Shaping a minibinder against an HPr domain-containing protein

A tyrosine sits on a strand of the target, offering an aromatic ring to lean against and a hydroxyl for hydrogen bonding. Beside it is a loop histidine, and a nearby helix carries nonpolar side chains. The target is an HPr domain-containing protein from Bacillota, and the binder is a 90-residue minibinder.

Target sequence: MRERKIKMTPAEVQNFVNEASKCDFDIDISYNHYIVDAKSILGVMGLDFRSILTLQYAGHNDEFERYVSRLAIA

Starting binder sequence: SLMLIIREALQKLKQRLDAADKAGNLNPDKIAAALEELKDDLSSDFESVDGELEQDPDDPNLYHINLTFKPFGGSESDDFKVQIKVRLDN

In silico complex, binder last:
């Protein structure tokens, strides 16, 4: 299980969801008590973009890792 | 748009739950109440808003909210669906 801390702006939401959707494994994105499917545009749109978001997934995709590294804060 | 209306309603739901959390009162009854308020708030914007709070079968501290928003004059393919999971602290 991999965990990544990221931050994104509302303008980045569609591209993020597109990249997550290319992965053949489930990806969860969370903050506080809330967990949503990273492949769901409606779920991700509802996140608090001022918060640090946590990605959790057990798979690997080189393009996704490259994209997520641009959003990562640690 | 209908997606922005849903986004704002989900933000209000989370604001209510965040307030309950800060007061030390975040529990399944508060989540269920916030969900019903969301349905009431959107009752004039959608033909129906369906969803119930369900406890995860394997994790007693995890709850699922599976919402379906049916637009006026739409078919099943026009429905908006979102899943939110809420984890309670022990």
């Amino acid at each position: 299980m991999r965990e990544r801390k990221i931050k994104m702006t509302p303008a980045e939401v569609q591209n993020f969801v597109n990249e997550a959707s290319k992965c053949d494994f489930d990806i969860d994105i969370s903050y506080n008590h809330y967990i949503v499917d990273a492949k769901s545009i409606l779920g991700v749109m509802g996140l608090d973009f001022r918060s640090i978001l946590t990605l959790q997934y057990a798979g690997h995709n080189d393009e996704f890792e490259r994209y997520v590294s641009r959003l990562a804060i640690a | 748009s209908l997606m922005l209306i849903i986004r704002e309603a989900l933000q209000k739901l989370k604001q209510r739950l965040d307030a309950a959390d800060k007061a030390g009162n975040l529990n399944p009854d508060k989540i269920a109440a916030a969900l019903e308020e969301l349905k009431d708030d959107l009752s004039s914007d959608f033909e129906s808003v369906d969803g119930e709070l369900e406890q995860d079968p394997d994790d007693p501290n995890l709850y699922h909210i599976n919402l379906t928003f049916k637009p006026f004059g739409g078919s099943e393919s026009d429905d908006f669906k979102v899943q939110i999971k809420v984890r309670l602290d022990n």

All structures and effects on binding described here come from computer prediction, not from laboratory measurement.

The starting binder meets the target mainly through its first helix and third strand. Each round makes replacements in the parent sequence, meaning the best binder so far, and is judged against it. Replacements are discarded unless the answer says they are carried forward.

Q: How does predicted affinity change with Leu17 to Arg plus Asp18 to Phe?

A: It falls. Both original residues, on the first helix, rest against target Tyr34, and Asp18 also hydrogen bonds to it. Neither successor keeps a steady contact, and binder Asp21 loses its hold on target His33. The two replacements cannot be judged separately.

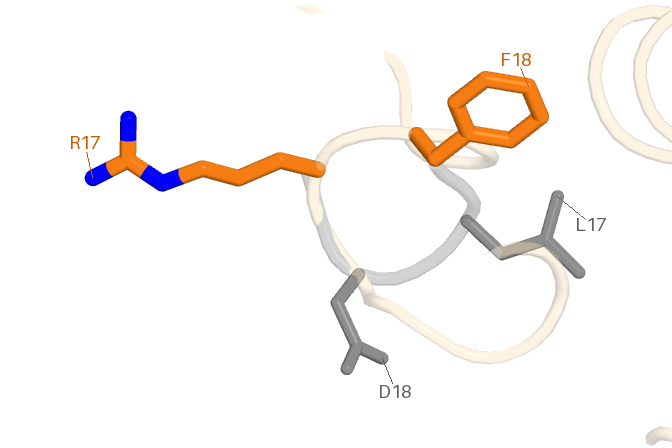
Leu17 to Arg and Asp18 to Phe, with the old binder laid onto the new pose; old side chains are gray, new ones orange and target residues blue, though none is close enough to appear here. Each close-up shows one of several predicted models, with close polar atoms joined by dashes; the text follows the consensus of the predictions, so the two can differ.

Q: Compared with the parent sequence, does Met3 to Lys with Leu4 to Phe improve predicted binding?

A: No, it declines. Near the start of the first helix, Met3 lies against target Ile41 and Met45, whereas lysine meets target Leu42 instead. Position 4 has little contact in either form. A charged side chain may suit this nonpolar patch poorly, though its effect is not isolated.

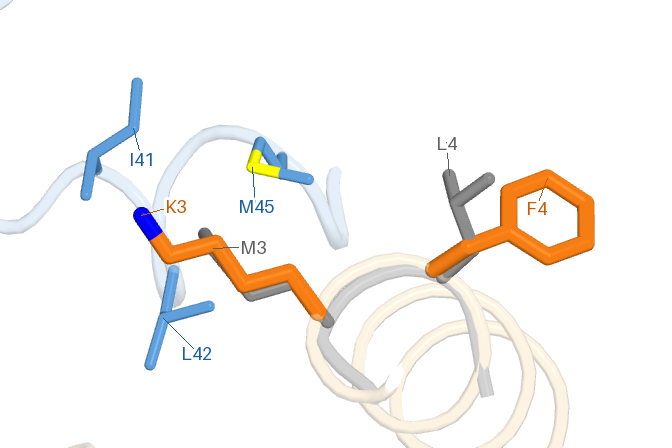
Met3 to Lys and Leu4 to Phe, with target Ile41, Leu42 and Met45.

Q: Say we put Val86 to Glu into the binder. Gain, loss, or no real change?

A: A large predicted loss. This third-strand valine only grazes target His33 and Tyr34. Glutamate hydrogen bonds to the histidine and contacts the tyrosine, but binder Asp21 and Arg87 each lose a hydrogen bond to that histidine. The new bond seems to disturb a better arrangement.

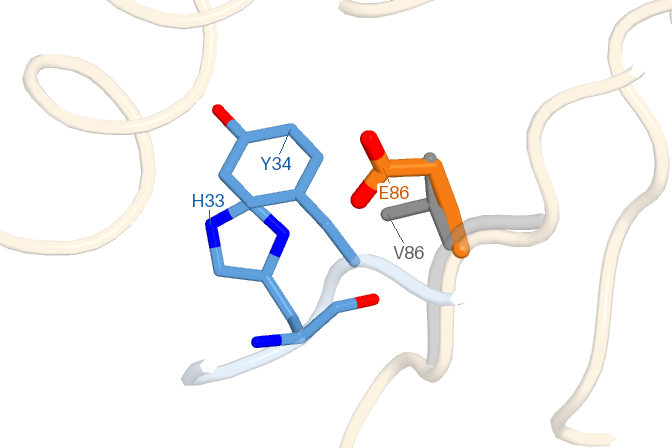
Val86 to Glu, with target His33 and Tyr34.

Q: How would you describe the impact of Asp89 to Pro on binding?

A: Negative, the prediction says. Proline in this loop sits against target His33, which aspartate hardly reaches. The contacts do not explain the decline.

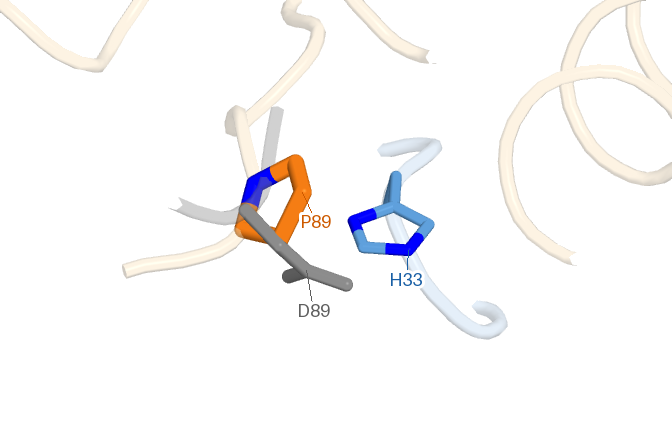
Asp89 to Pro, with target His33.

Q: Does Leu88 to His reduce predicted binding?

A: Yes, it reduces it. The loop leucine just brushes target His33, and histidine finds no steady partner. Farther off, binder Lys14 loses hydrogen bonds to target Tyr34 and Gly46, and binder Asp18 loses its bond to the same tyrosine. The leucine may help position the first helix.

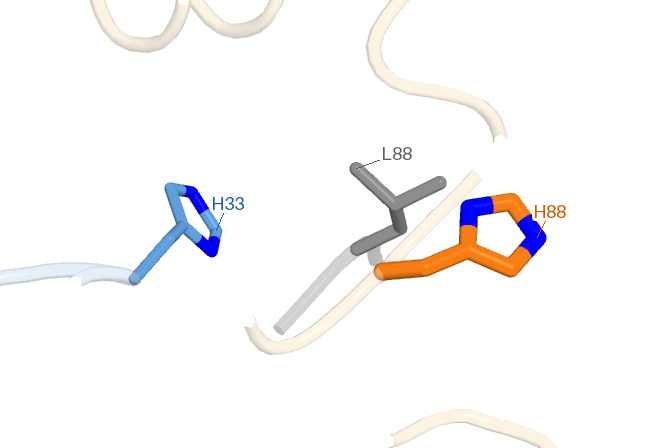
Leu88 to His, with target His33.

Q: In which direction does Arg7 to Ser with Asp18 to Phe push binding?

A: Downward, as modelled. Serine on the first helix still touches target Met45 but lacks arginine's hydrogen bond to its backbone. Phenylalanine meets target Tyr31 and Asn32, giving up aspartate's hold on target Tyr34. Either loss could be responsible.

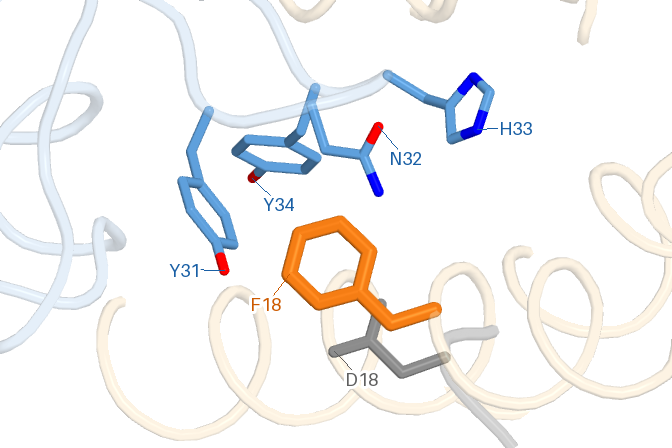
Asp18 to Phe, with target Tyr31, Asn32, His33 and Tyr34.

Q: What happens to predicted affinity with Val86 to Tyr?

A: It falls steeply. Valine sits at the edge of target His33 and Tyr34, but with tyrosine the binder cannot be placed reliably, so there are no new contacts to interpret. Together with the glutamate result, this suggests that position 86 has little room for larger side chains.

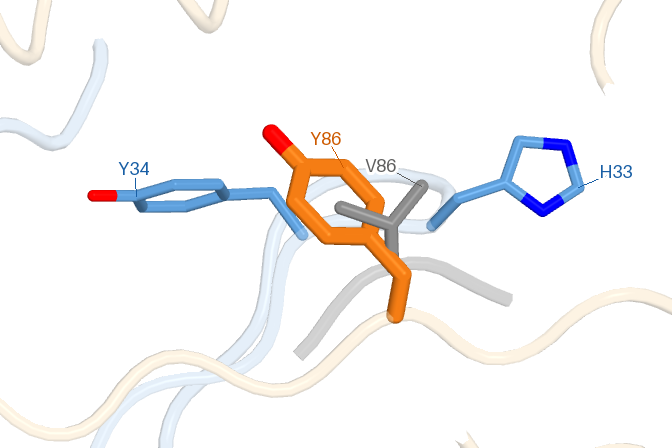
Val86 to Tyr, with target His33 and Tyr34.

Q: Compared with the parent sequence, does Lys14 to Tyr improve predicted binding?

A: Yes, greatly, and it is carried forward. Lys14 on the first helix touches target Tyr34 and hydrogen bonds with it and with the target Gly46 backbone. Tyrosine gives up those bonds and nestles against target Tyr31, Tyr34 and Gly46, probably filling the space better than a flexible, charged chain. Binder Leu10 also gains contact with target Gly46, while binder Val86 and the Asp18 backbone engage target Tyr34.

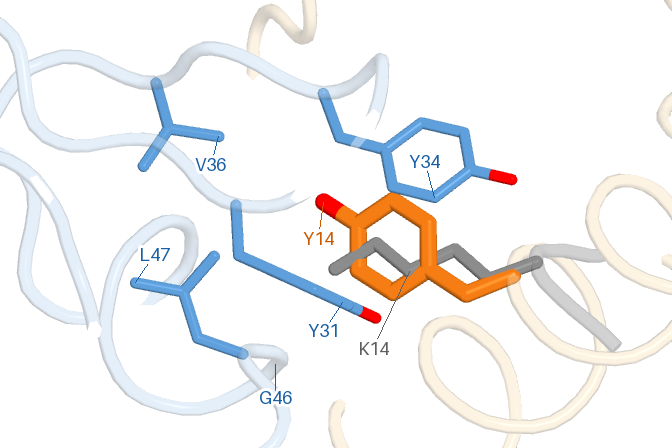
Lys14 to Tyr, with target Tyr31, Tyr34, Val36, Gly46 and Leu47.

Q: Say we introduce Asp18 to Glu. Gain, loss, or no real change?

A: A large computed loss. Aspartate now hydrogen bonds to target Asn32 and Tyr34 and lies against the latter. Glutamate retains only the bond from its own backbone to that tyrosine. The charge is identical, so the extra methylene probably puts the carboxylate out of position.

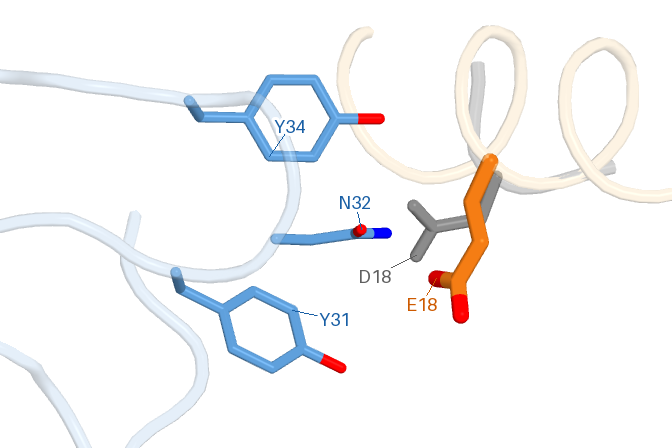
Asp18 to Glu, with target Tyr31, Asn32 and Tyr34.

Q: What is the expected impact of Tyr14 to Trp on binding?

A: Negative, most likely. Tryptophan still meets target Tyr31 and Tyr34, but trades close contact with target Gly46 for a hydrogen bond to its backbone. Binder Ile84 also leaves target Val36. The larger ring may fit less neatly.

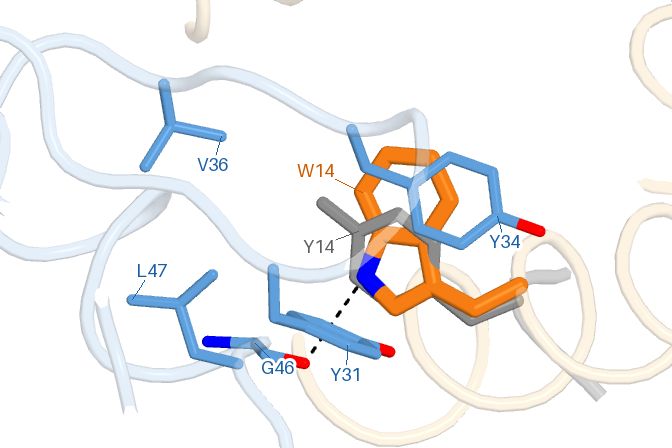
Tyr14 to Trp, with target Tyr31, Tyr34, Val36, Gly46 and Leu47.

Q: Does Arg7 to Ala with Arg87 to Asp reduce predicted binding?

A: No, it increases it, and both are carried forward. Position 7 still touches target Met45, and position 87, on the third strand, keeps its backbone hydrogen bonds with target His33. Binder Gln11 gains a bond to the target Met45 backbone, binder Tyr14 reaches target Leu47, and binder Lys85 forms a salt bridge with target Asp28. That bridge also appears in poorer variants, so it is unlikely to be the whole explanation, and neither replacement can take sole credit.

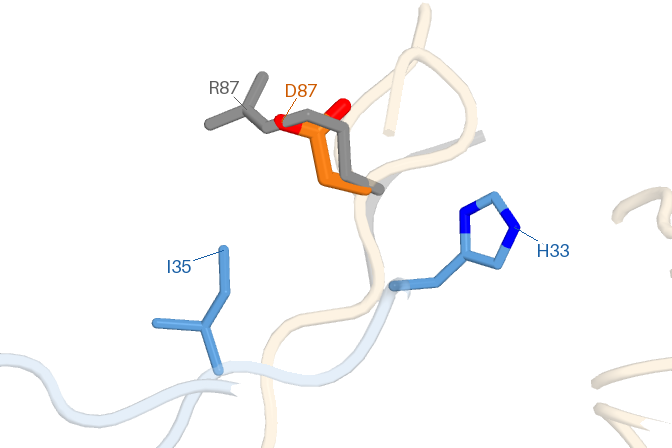
Arg87 to Asp, with target His33 and Ile35.

Q: In which direction does Asn90 to Gln push predicted binding?

A: Nowhere much; it stays about level. The binder's terminal residue remains against target His33 but loses its hydrogen bond to the target Asn32 backbone. That bond appears dispensable.

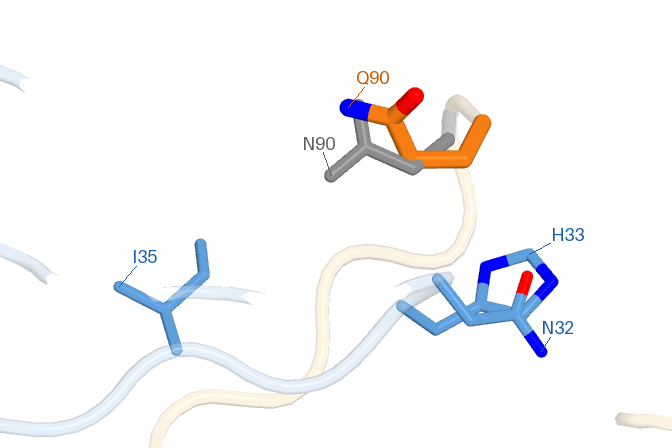
Asn90 to Gln, with target Asn32, His33 and Ile35.

Q: How does predicted affinity respond to Leu10 to Gln?

A: It holds roughly steady. Both first-helix side chains touch target Gly46, and glutamine adds a hydrogen bond to the target Leu42 backbone. Meanwhile, binder Tyr14 slips away from target Gly46 and Leu47, and the salt bridge disappears. Gains and losses may cancel.

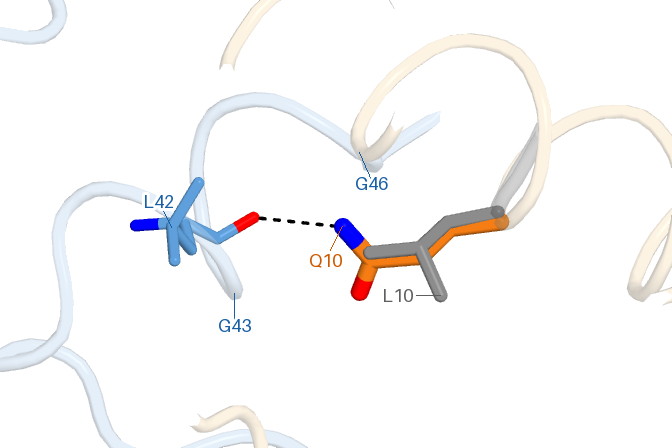
Leu10 to Gln, with target Leu42, Gly43 and Gly46.

Q: Is Leu10 to Gln with Ser44 to Asp expected to bind better than the parent sequence?

A: No, it is on a par. Glutamine again bonds to the target Leu42 backbone while binder Tyr14 loses the same contacts. Position 44, on the binder's second helix, has no lasting contact with the target in either form.

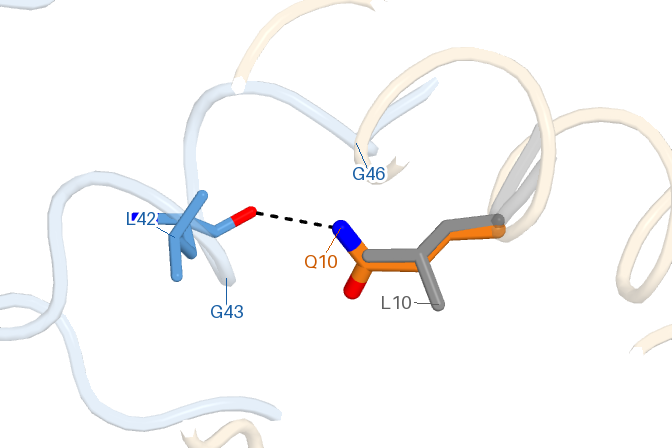
Leu10 to Gln, with target Leu42, Gly43 and Gly46.

Q: Say we build in Leu26 to Ser. Gain, loss, or no real change?

A: A large predicted loss. This loop leucine presses against target His33, which serine scarcely reaches. Binder Tyr14 also loses target Tyr31, and binder Asp18 loses its hydrogen bonds to target Tyr34. Leucine's nonpolar bulk may brace this whole end of the interface.

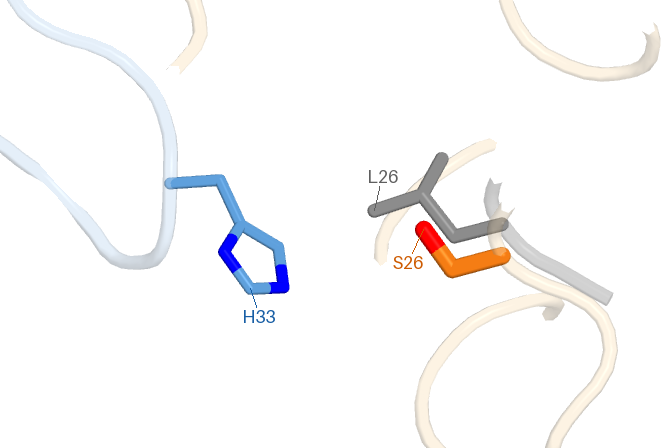
Leu26 to Ser, with target His33.

Q: How would you describe the impact of Leu10 to Gln with Asn90 to Gln?

A: Negligible, by prediction. Gln10 makes its earlier trade, while Gln90 touches target Asn32 and His33 without asparagine's hydrogen bond. Replacements that are about neutral separately remain so together here.

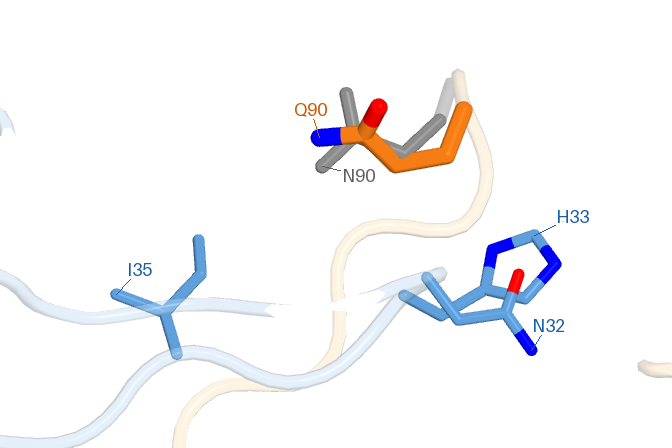
Asn90 to Gln, with target Asn32, His33 and Ile35.

Q: Does Tyr14 to Asn with Val82 to Ile reduce modelled binding?

A: Yes, it does. Asparagine touches target Tyr34 and bonds to the target Gly46 backbone, but lacks the ring's reach to target Tyr31 and Leu47. Position 82, on the third strand, meets target Leu42 either way. Losing the ring is the likelier cause, although the pairing leaves this unproven.

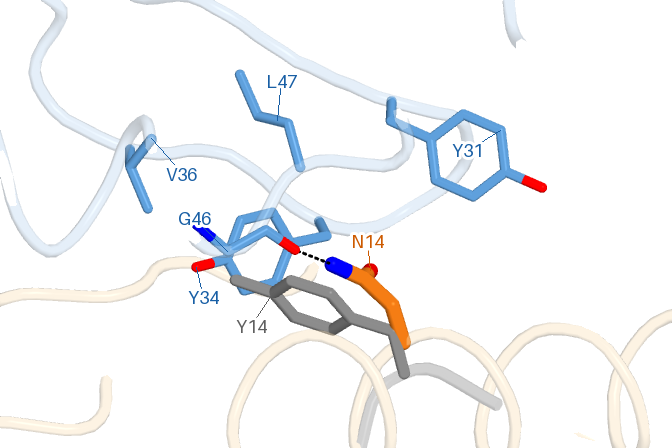
Tyr14 to Asn, with target Tyr31, Tyr34, Val36, Gly46 and Leu47.

Q: Which way does Asp40 to Ala with Asn90 to Gln push predicted binding?

A: Neither way appreciably. Position 40, on the binder's second helix, has no steady target contact before or after. Gln90 lacks asparagine's hydrogen bond and only skims target Asn32 and His33, again suggesting a tolerant chain end.

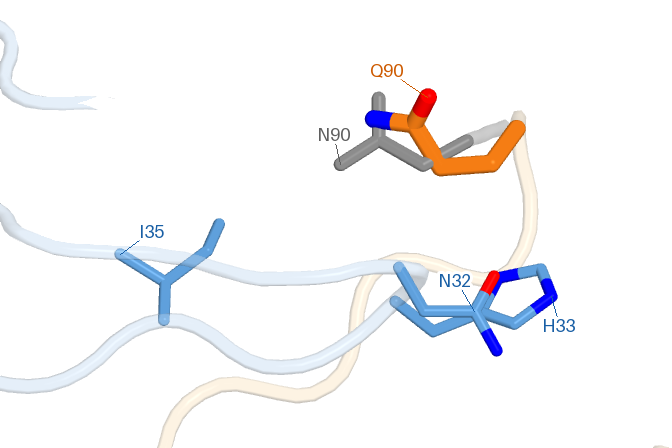
Asn90 to Gln, with target Asn32, His33 and Ile35.

Q: What change in predicted affinity follows Gln83 to Asn with Asn90 to Gln?

A: It stays about the same. Either amide at third-strand position 83 only brushes target Ile35 and Val36. Gln90 keeps target His33 and drops the bond to target Asn32. Binder Ile84 regains target Val36 with no evident net benefit.

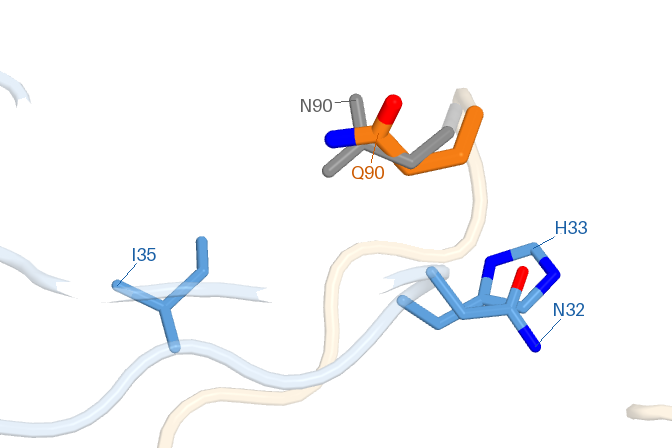
Asn90 to Gln, with target Asn32, His33 and Ile35.

The best design overall carries Arg7 to Ala, Lys14 to Tyr and Arg87 to Asp. It is predicted to bind far better than the starting binder, and its interface is modelled with confidence.

Final binder sequence: SLMLIIAEALQKLYQRLDAADKAGNLNPDKIAAALEELKDDLSSDFESVDGELEQDPDDPNLYHINLTFKPFGGSESDDFKVQIKVDLDN

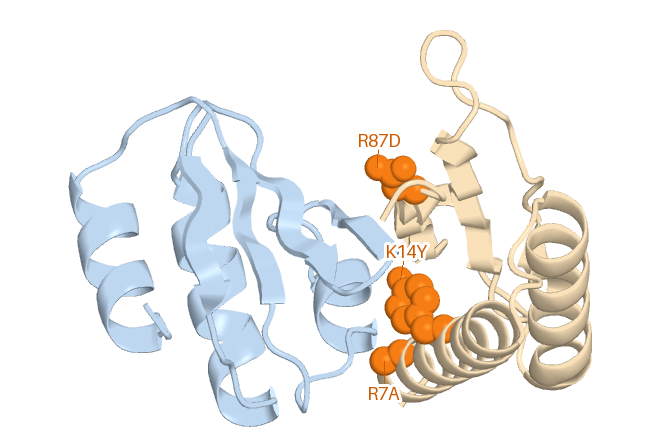
The whole final complex, with the target pale blue, the binder pale orange and the side chains that differ from the start as orange spheres.

The predictions favor a binder that closely surrounds target His33 and Tyr34. At binder position 14 they prefer tyrosine, spanning target Tyr31, Tyr34, Gly46 and Leu47, over lysine or tryptophan. At position 18 they prefer a short aspartate that hydrogen bonds to target Asn32 and Tyr34. Binder Leu17 and a compact Val86 flank target Tyr34, while binder Asp21 and a bulky, nonpolar Leu26 hold target His33.

In the favored design, binder Met3, Ile6, Ala7, Phe80 and Val82 give nonpolar cover to target Ile41, Leu42 and Met45. Binder positions 85 and 87 pair through their backbones with target Ile35 and His33. Alanine at 7 and aspartate at 87 are supported only as a pair, and binder positions 10, 40, 44, 83 and 90 tolerate the replacements tried.

The predictions argue against lengthening binder Asp18, enlarging Val86, shrinking Leu26 to serine, or placing histidine at 88 or proline at 89. They also give no reason to trade a close fit around the target's tyrosine and histidine for an extra hydrogen bond.